Engineer: This site asks a binder to cover a greasy, glycine-rich helical surface while satisfying the charged and polar groups around it. The target is a histidine kinase domain-containing protein from Anaerobacillus alkalilacustris, possibly a single domain of it.

Its sequence is: MFNMRETCQELAPPLLSEMGLEQALQDLVEKFKLRSNSKLNIKIVESPNPLLNNDYKLVIYRIVQELLNNANKHAKATEVTILIQINDKNLKLSYQDNGVGTDLSLISTDRKKIGLVGMAGRVHSVGGHMKFNSEPNKGMIVQAEIPLK

The starting binder, a three-helix miniprotein, is: SSEILRRLRYFDLIMDLLERLEDLQERYEEESAREGGDEEARRRRRELVARALAIIIKYIETGPDEEETLREIREIIEEFLRQ

Structure prediction before any mutation:
Amino acid sequence: MFNMRETCQELAPPLLSEMGLEQALQDLVEKFKLRSNSKLNIKIVESPNPLLNNDYKLVIYRIVQELLNNANKHAKATEVTILIQINDKNLKLSYQDNGVGTDLSLISTDRKKIGLVGMAGRVHSVGGHMKFNSEPNKGMIVQAEIPLK
Amino acid sequence: SSEILRRLRYFDLIMDLLERLEDLQERYEEESAREGGDEEARRRRRELVARALAIIIKYIETGPDEEETLREIREIIEEFLRQ
């Protein structure tokens, strides 16, 4: 969740600039597993793309961070799946959980929906788009596509 | 690219302002619940927070100018603080 107090305490991770996106995401995975009993399945399928610069990597890192935070705090899921696919044209991210879900028609009235708005806005800022699908008790599906230019 | 970085920084600033506004709103609601307060001011503050979120959703859906969005959010915060 994008919360000013928590966000101000979270700086850009040095691991991202030093060891790259995959290692930074594995660090998020390890932290999630320490806090959660949910099974986390994450897969990164990467073809080298010289256009995948640090701005894109930071957006992806923040999106995964927020998705895992939401899963831990709100979803009550037993299973979480993230697939990240990077090719010569774009990056695609898929997230799915089997948790409690939410009524997306009320997006303007719920603080956990502010986190969804923040993720979508960041994807938009780098020229991508993000879609959310959820209903109460149907889990959450999040899909993002970012053209790498 | 400098354009991507500029857009990301503007959006981060906009979201930071929204989160600060939400935090202020929560404090005012708690104080009003304990001490009683001006019901018109409470209603206006709730309306301003809802309007700020709607502006950000519009930006995401249509892609309006980041500078204009930031200006609109700042104006809402100024009105909120006058309540």
């Amino acid at each position: 969740m994008f919360n000013m107090r928590e966000t101000c305490q979270e700086l850009a991770p040095p691991l991202l600039s030093e060891m790259g996106l995959e290692q930074a995401l594995q660090d998020l995975v390890e932290k999630f597993k320490l806090r959660s009993n949910s099974k986390l399945n994450i897969k990164i399928v990467e073809s080298p793309n010289p256009l995948l610069n640090n701005d894109y990597k930071l957006v992806i890192y923040r999106i995964v961070q927020e998705l895992l935070n939401n899963a831990n705090k709100h979803a009550k899921a037993t299973e979480v799946t993230i697939l990240i696919q990077i090719n010569d044209k774009n990056l695609k991210l898929s997230y799915q959980d089997n948790g409690v879900g939410t009524d997306l028609s009320l997006i303007s009235t719920d603080r956990k929906k502010i986190g969804l708005v923040g993720m979508a806005g960041r994807v938009h800022s780098v020229g991508g788009h993000m879609k959310f699908n959820s209903e109460p008790n149907k889990g959450m599906i999040v899909q993002a596509e970012i053209p790498l230019k | 690219s400098s354009e991507i970085l500029r857009r990301l920084r503007y959006f981060d600033l906009i979201m930071d302002l929204l989160e600060r506004l939400e935090d202020l709103q929560e404090r005012y609601e708690e104080e009003s619940a304990r001490e009683g307060g001006d019901e018109e001011a409470r209603r206006r503050r709730r309306e301003l927070v809802a309007r700020a979120l709607a502006i950000i959703i519009k930006y995401i859906e249509t892609g309006p100018d980041e500078e204009e969005t930031l200006r609109e959010i700042r104006e809402i915060i100024e009105e909120f603080l006058r309540q």

Analyst: Every structure and binding effect here is computed, and none is measured. The binder's first helix lays Leu8, Phe11, Met15 and Leu18 along the target, from Val59 past Gly118 and Gly121 to Ile114. Each mutant is compared with the running best, initially this design.

Engineer: What does p.Ile4Met/p.Leu81Arg do to the binder?

Analyst: Predicted binding is essentially unchanged, so neither swap stays. Met4 covers the target's Asp55, Tyr56 and Val126 just as isoleucine does, while position 81, on the third helix, has no lasting contact either way.

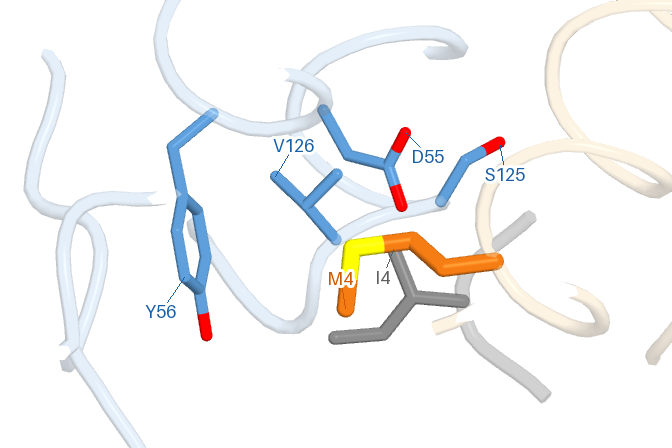
The p.Ile4Met swap near Asp55, Tyr56 and Val126, with the old side chain gray, the new one orange and target residues blue. Dashes in these pictures mark polar contacts in a single prediction; the text counts only contacts that most of the models share.

Engineer: And p.Arg20Tyr?

Analyst: It is predicted to weaken binding and is dropped. The binder's Arg20, on the first helix, has no regular partner on the target, and the mutant's placement is uncertain, so contacts cannot explain this.

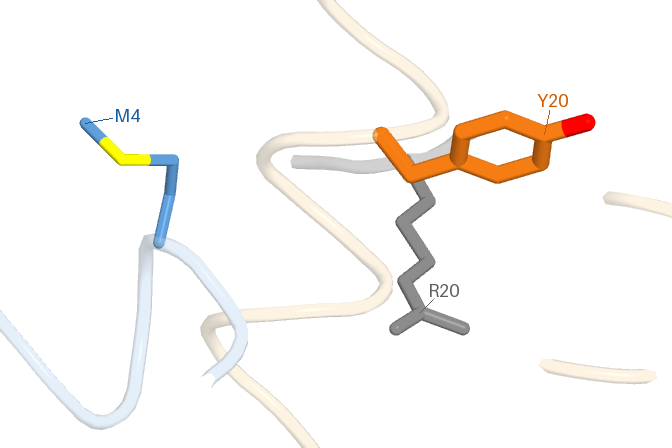
The p.Arg20Tyr swap near the target's Met4.

Engineer: How about p.Ile4Lys/p.Arg7Ser?

Analyst: The pair is expected to reduce affinity and is set aside. In the running best, Ile4 covers a partly nonpolar patch and Arg7 hydrogen-bonds to the backbone of the target's Ser125. Either loss could matter, but the mutant has no reliable bound arrangement to inspect.

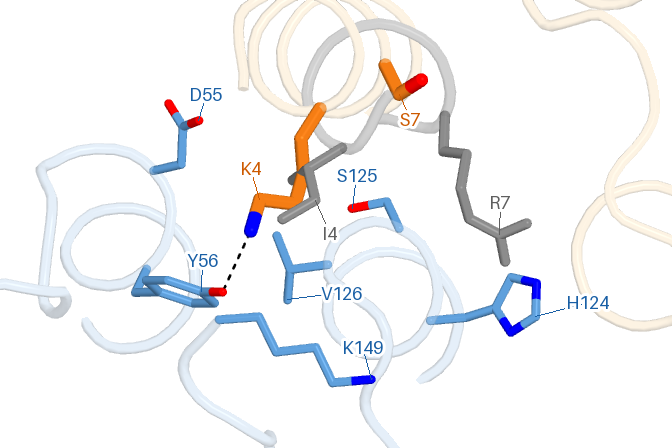
The p.Ile4Lys/p.Arg7Ser swaps near the target's Asp55, Tyr56, Ser125 and Val126.

Engineer: What about p.Leu17Glu/p.Gly63Asp?

Analyst: Predicted binding is stronger, making this the running best. The binder's loop residue Gly63 only grazes the target's His124, whereas aspartate rests against it and forms a hydrogen bond. Position 17 stays out of contact, and the binder's Asp16 gains a salt bridge to the target's Arg5. The histidine bond is a plausible cause, though the swaps come together.

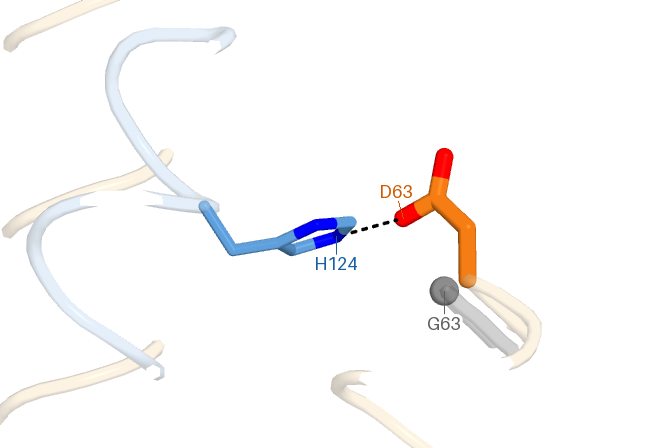
The p.Gly63Asp swap beside the target's His124.

Engineer: What happens with p.Leu53Gln?

Analyst: It is predicted to weaken binding sharply, so leucine stays. Leu53, on the binder's second helix, leans against the target's Thr109. A polar amide may suit that contact poorly or unsettle the helix bundle, but the mutant cannot be placed with confidence.

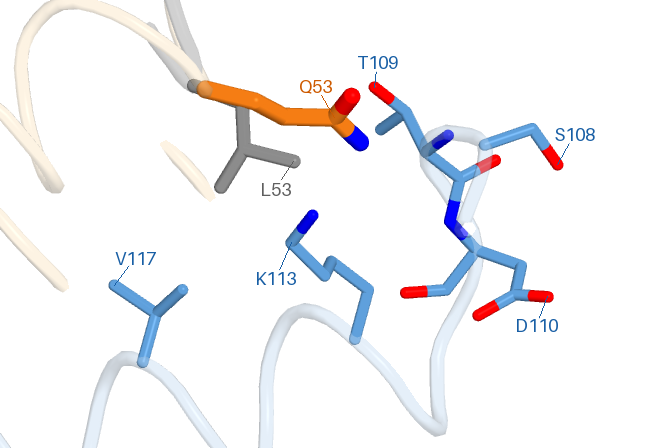
The p.Leu53Gln swap, laid onto the earlier design's pose, near the target's Thr109, Lys113 and Val117.

Engineer: And p.Glu72Gln?

Analyst: Expected affinity is about the same, and the swap is not kept. Neither side chain at this third-helix position engages the target. Elsewhere, the binder's Ile4 loses the target's Asp55 and its Glu19 loses a salt bridge to the target's Arg5, apparently at little cost.

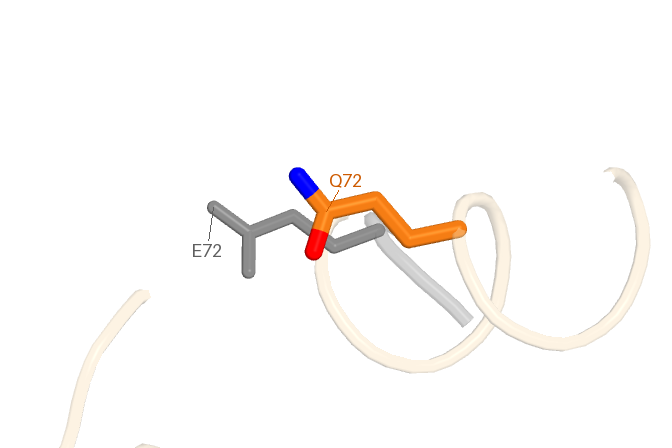
The p.Glu72Gln swap, with no target residue close enough to draw.

Engineer: What does p.Asp16Ala do?

Analyst: Predicted binding holds level, leaving the running best as it is. Alanine gives up the salt bridge to the target's Arg5 but also removes a negative charge near the target's Glu6. Those effects may cancel, or both may be small.

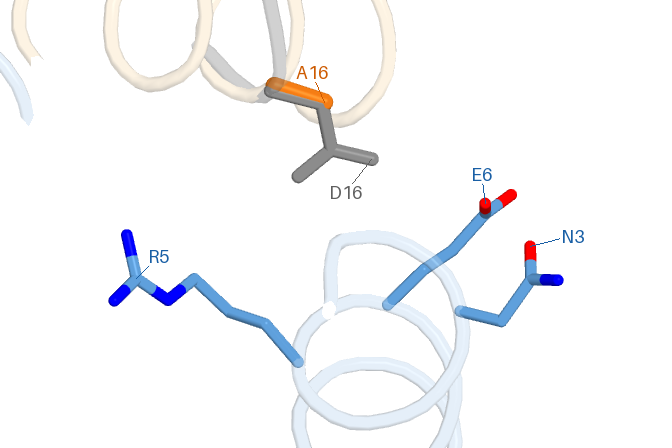
The p.Asp16Ala swap near the target's Asn3, Arg5 and Glu6.

Engineer: How does p.Glu22His fare?

Analyst: It is expected to enhance affinity and is carried forward. The binder's Glu22 lies against the target's Arg111 and Ile114. Histidine keeps both contacts, reaches the target's Thr109 and hydrogen-bonds to its backbone. A largely neutral ring may suit the greasy Ile114 better than a carboxylate does.

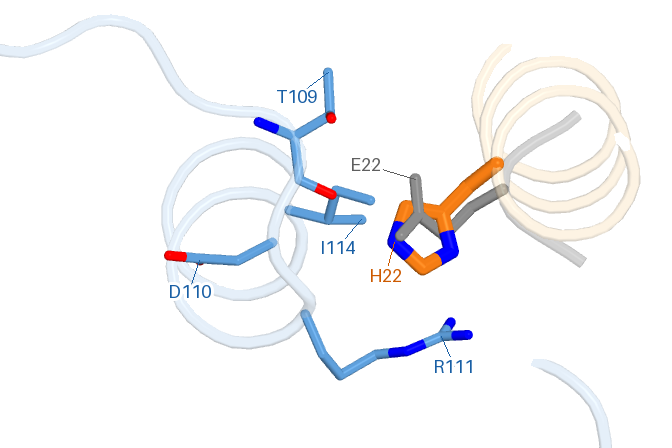
The p.Glu22His swap among the target's Thr109, Asp110, Arg111 and Ile114.

Engineer: And p.Ala50Glu?

Analyst: This is predicted to strengthen binding, so it joins the running best. Alanine on the second helix makes no lasting contact, and glutamate only brushes the target's Ile107 and Thr109. Such light contact does not really explain the gain.

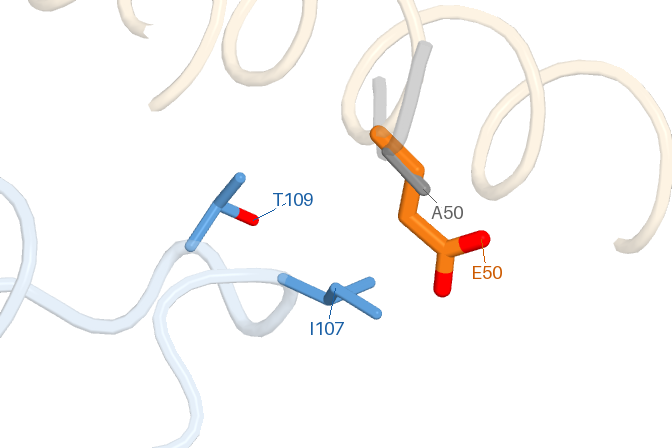
The p.Ala50Glu swap near the target's Ile107 and Thr109.

Engineer: What about p.Leu13Gln/p.Asp16Ala?

Analyst: Predicted binding hardly moves, and neither swap is adopted. In this background, neither first-helix position holds on to the target before or after the change.

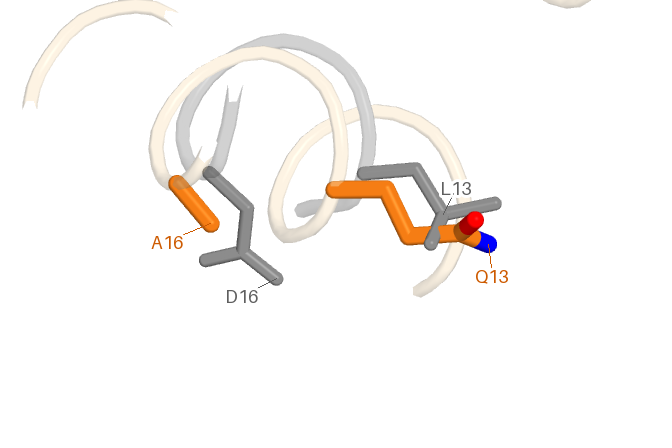
The p.Leu13Gln/p.Asp16Ala swaps, with no target residue close enough to draw.

Engineer: And p.His22Leu/p.Ile57Leu/p.Tyr59Ser?

Analyst: Predicted binding is weaker, so all three are discarded. Leu22 keeps histidine's neighbors but cannot hydrogen-bond to the target's Thr109, and Ser59 gives up tyrosine's contact with the target's His124. Leu57 sits more fully against the target's Val117 and reaches its Ile107, while the binder's Leu53 shifts from Val117 to Ile114. No single swap can be blamed.

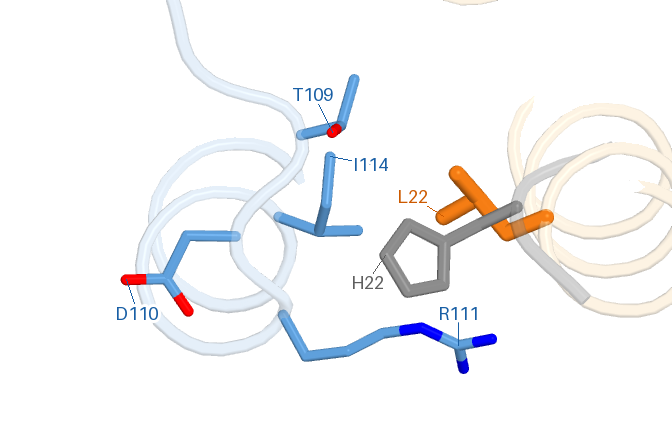
The p.His22Leu swap among the target's Thr109, Asp110, Arg111 and Ile114.

Engineer: What comes of p.Ile4Gln/p.Asp65Pro?

Analyst: The pair is expected to enhance affinity and becomes the running best. Gln4 trades isoleucine's broader contact for a hydrogen bond to the target's Tyr56, still lying against it. The binder's Tyr59 also gains a hydrogen bond to the target's Ser125. Position 65 remains out of contact, but proline might stiffen that loop, so the credit cannot be divided.

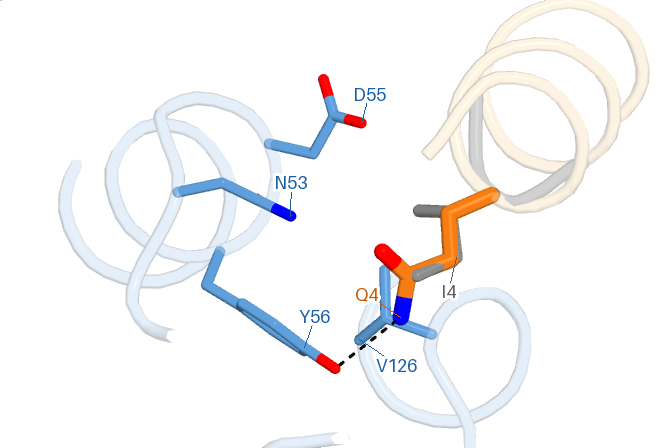
The p.Ile4Gln swap near the target's Asn53, Asp55, Tyr56 and Val126.

Engineer: How about p.Tyr59Trp?

Analyst: Predicted binding is much weaker, and tyrosine stays. The binder's Tyr59 rests on the target's His124, makes a backbone hydrogen bond with it and also bonds to Ser125. Tryptophan touches the target's Gly121 and His124 but makes neither bond. Its bulkier ring, lacking the hydroxyl, probably disrupts a precise polar fit.

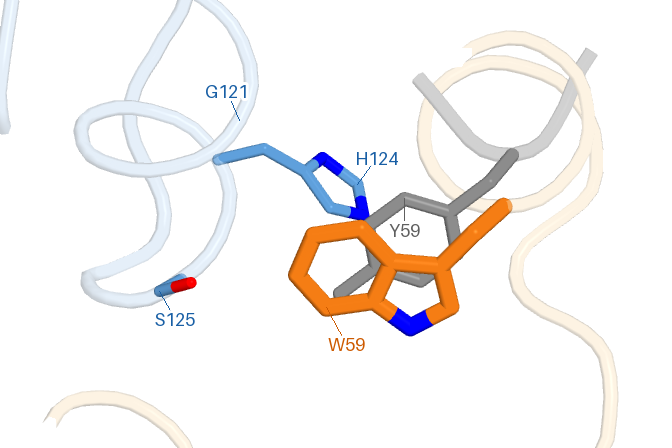
The p.Tyr59Trp swap near the target's Gly121, His124 and Ser125.

Engineer: And p.Asp63Asn?

Analyst: It is expected to reduce affinity greatly and is rejected. Asparagine loses the hydrogen bond to the target's His124 and scarcely reaches it. The binder's Ser1 and Arg7 also lose hydrogen bonds, to the target's Asp55 and Ser125. The two side chains are similar in size, suggesting that the carboxylate, a stronger acceptor, is what suits this histidine.

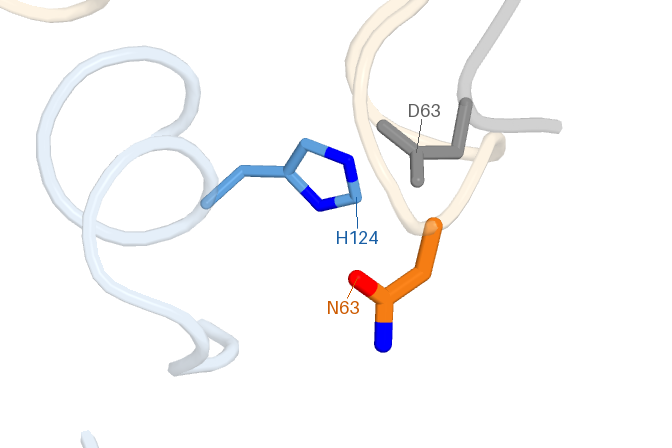
The p.Asp63Asn swap beside the target's His124.

Engineer: What does p.His22Phe do?

Analyst: Expected affinity is much the same, so histidine remains. Phenylalanine keeps contact with the target's Thr109 and Ile114 and adds Asp110. It loses the hydrogen bond that histidine now makes to the target's Arg111, though the binder's Glu26 forms a salt bridge there. A ring over Ile114 may matter more than histidine's particular bond.

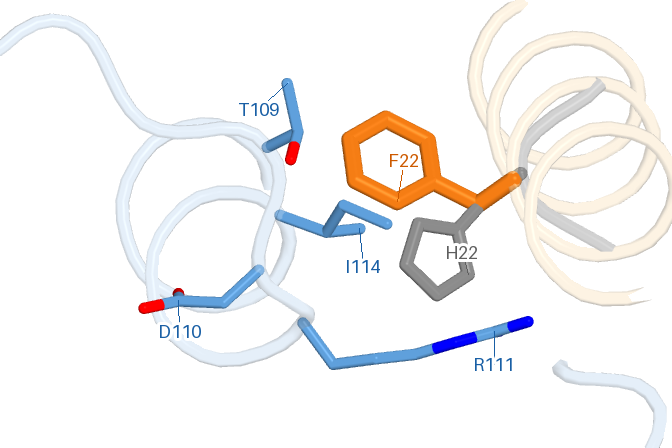
The p.His22Phe swap among the target's Thr109, Asp110, Arg111 and Ile114.

Engineer: And p.Leu5Phe?

Analyst: This swap is predicted to weaken binding and is left out. The binder's Leu5 only skims the target's Asp55. Phenylalanine presses against it, and the binder's Ser1 loses its backbone hydrogen bond to that aspartate. A large nonpolar ring probably makes a poor neighbor for a carboxylate.

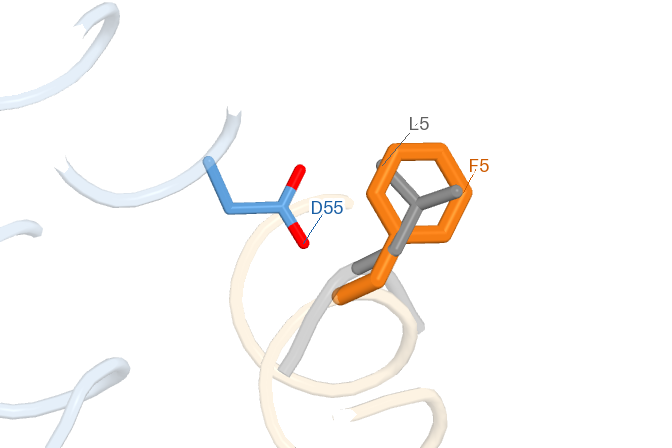
The p.Leu5Phe swap beside the target's Asp55.

Engineer: What about p.Leu5Arg/p.Asp16Ala/p.Leu53Ile?

Analyst: Predicted binding is stronger, and all three are kept. The binder's new Arg5 forms a salt bridge with the target's Asp55. Ile53 touches the target's Lys113, where leucine now touches Val117, and position 16 has no contact either way. The binder's Ile60 gains the target's His124, while its Glu19 loses a salt bridge to Arg111. Charge pairing with Asp55 is a reasonable explanation, but no mutant isolates it.

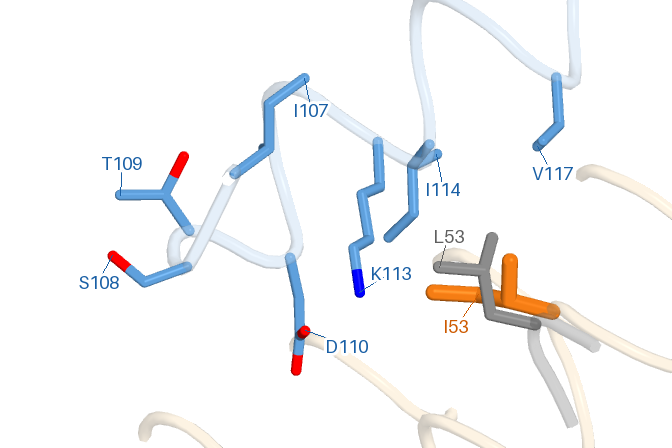
The p.Leu53Ile swap near the target's Thr109, Lys113, Ile114 and Val117.

Engineer: Which design is best overall?

Analyst: The one carrying p.Ile4Gln/p.Leu5Arg/p.Asp16Ala/p.Leu17Glu/p.Glu22His/p.Ala50Glu/p.Leu53Ile/p.Gly63Asp/p.Asp65Pro. Its predicted binding is far stronger than the starting design's, and its interface is modelled with confidence.

Its sequence is: SSEQRRRLRYFDLIMAELERLHDLQERYEEESAREGGDEEARRRRRELVERAIAIIIKYIETDPPEEETLREIREIIEEFLRQ

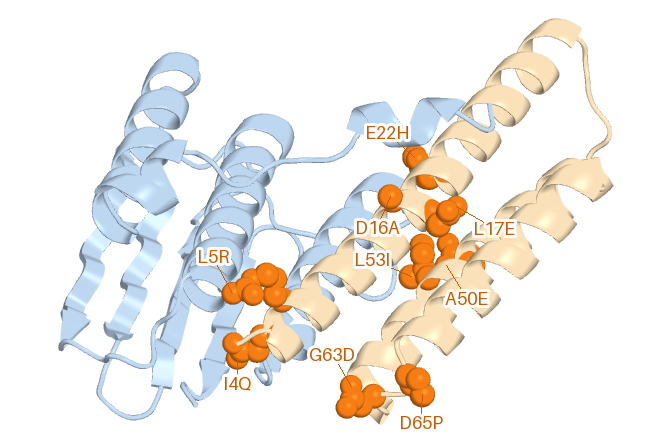
The final complex, with the target pale blue, the binder pale orange and side chains that differ from the start as orange spheres.

Engineer: So what does this target want from a binder?

Analyst: The predictions favor a nonpolar center ringed by well-matched polar groups. The binder's Leu8, Phe11, Met15, Leu18, Ile56, Ile57 and Ile60 cover the target's Val59, Val126 and the helical face from Ile114 to Gly121. Its Asp12 and Asp23 pair with the target's Arg122 and Arg111, and its Arg7 bonds to the Ser125 backbone. Most of these are supported by their contacts rather than by swaps.

The clearest preferences are for the binder's Tyr59 and Asp63 at the target's His124 and Ser125, and for a ring at position 22 over Ile114. Glu50 is favored for unclear reasons. Gln4 toward the target's Tyr56, Arg5 toward its Asp55 and an aliphatic residue at 53 also fit, though the kept swaps there come in combinations. In the binder, the predictions argue against tryptophan at 59, asparagine at 63, glutamine at 53, phenylalanine at 5, tyrosine at 20, and lysine at 4 together with serine at 7.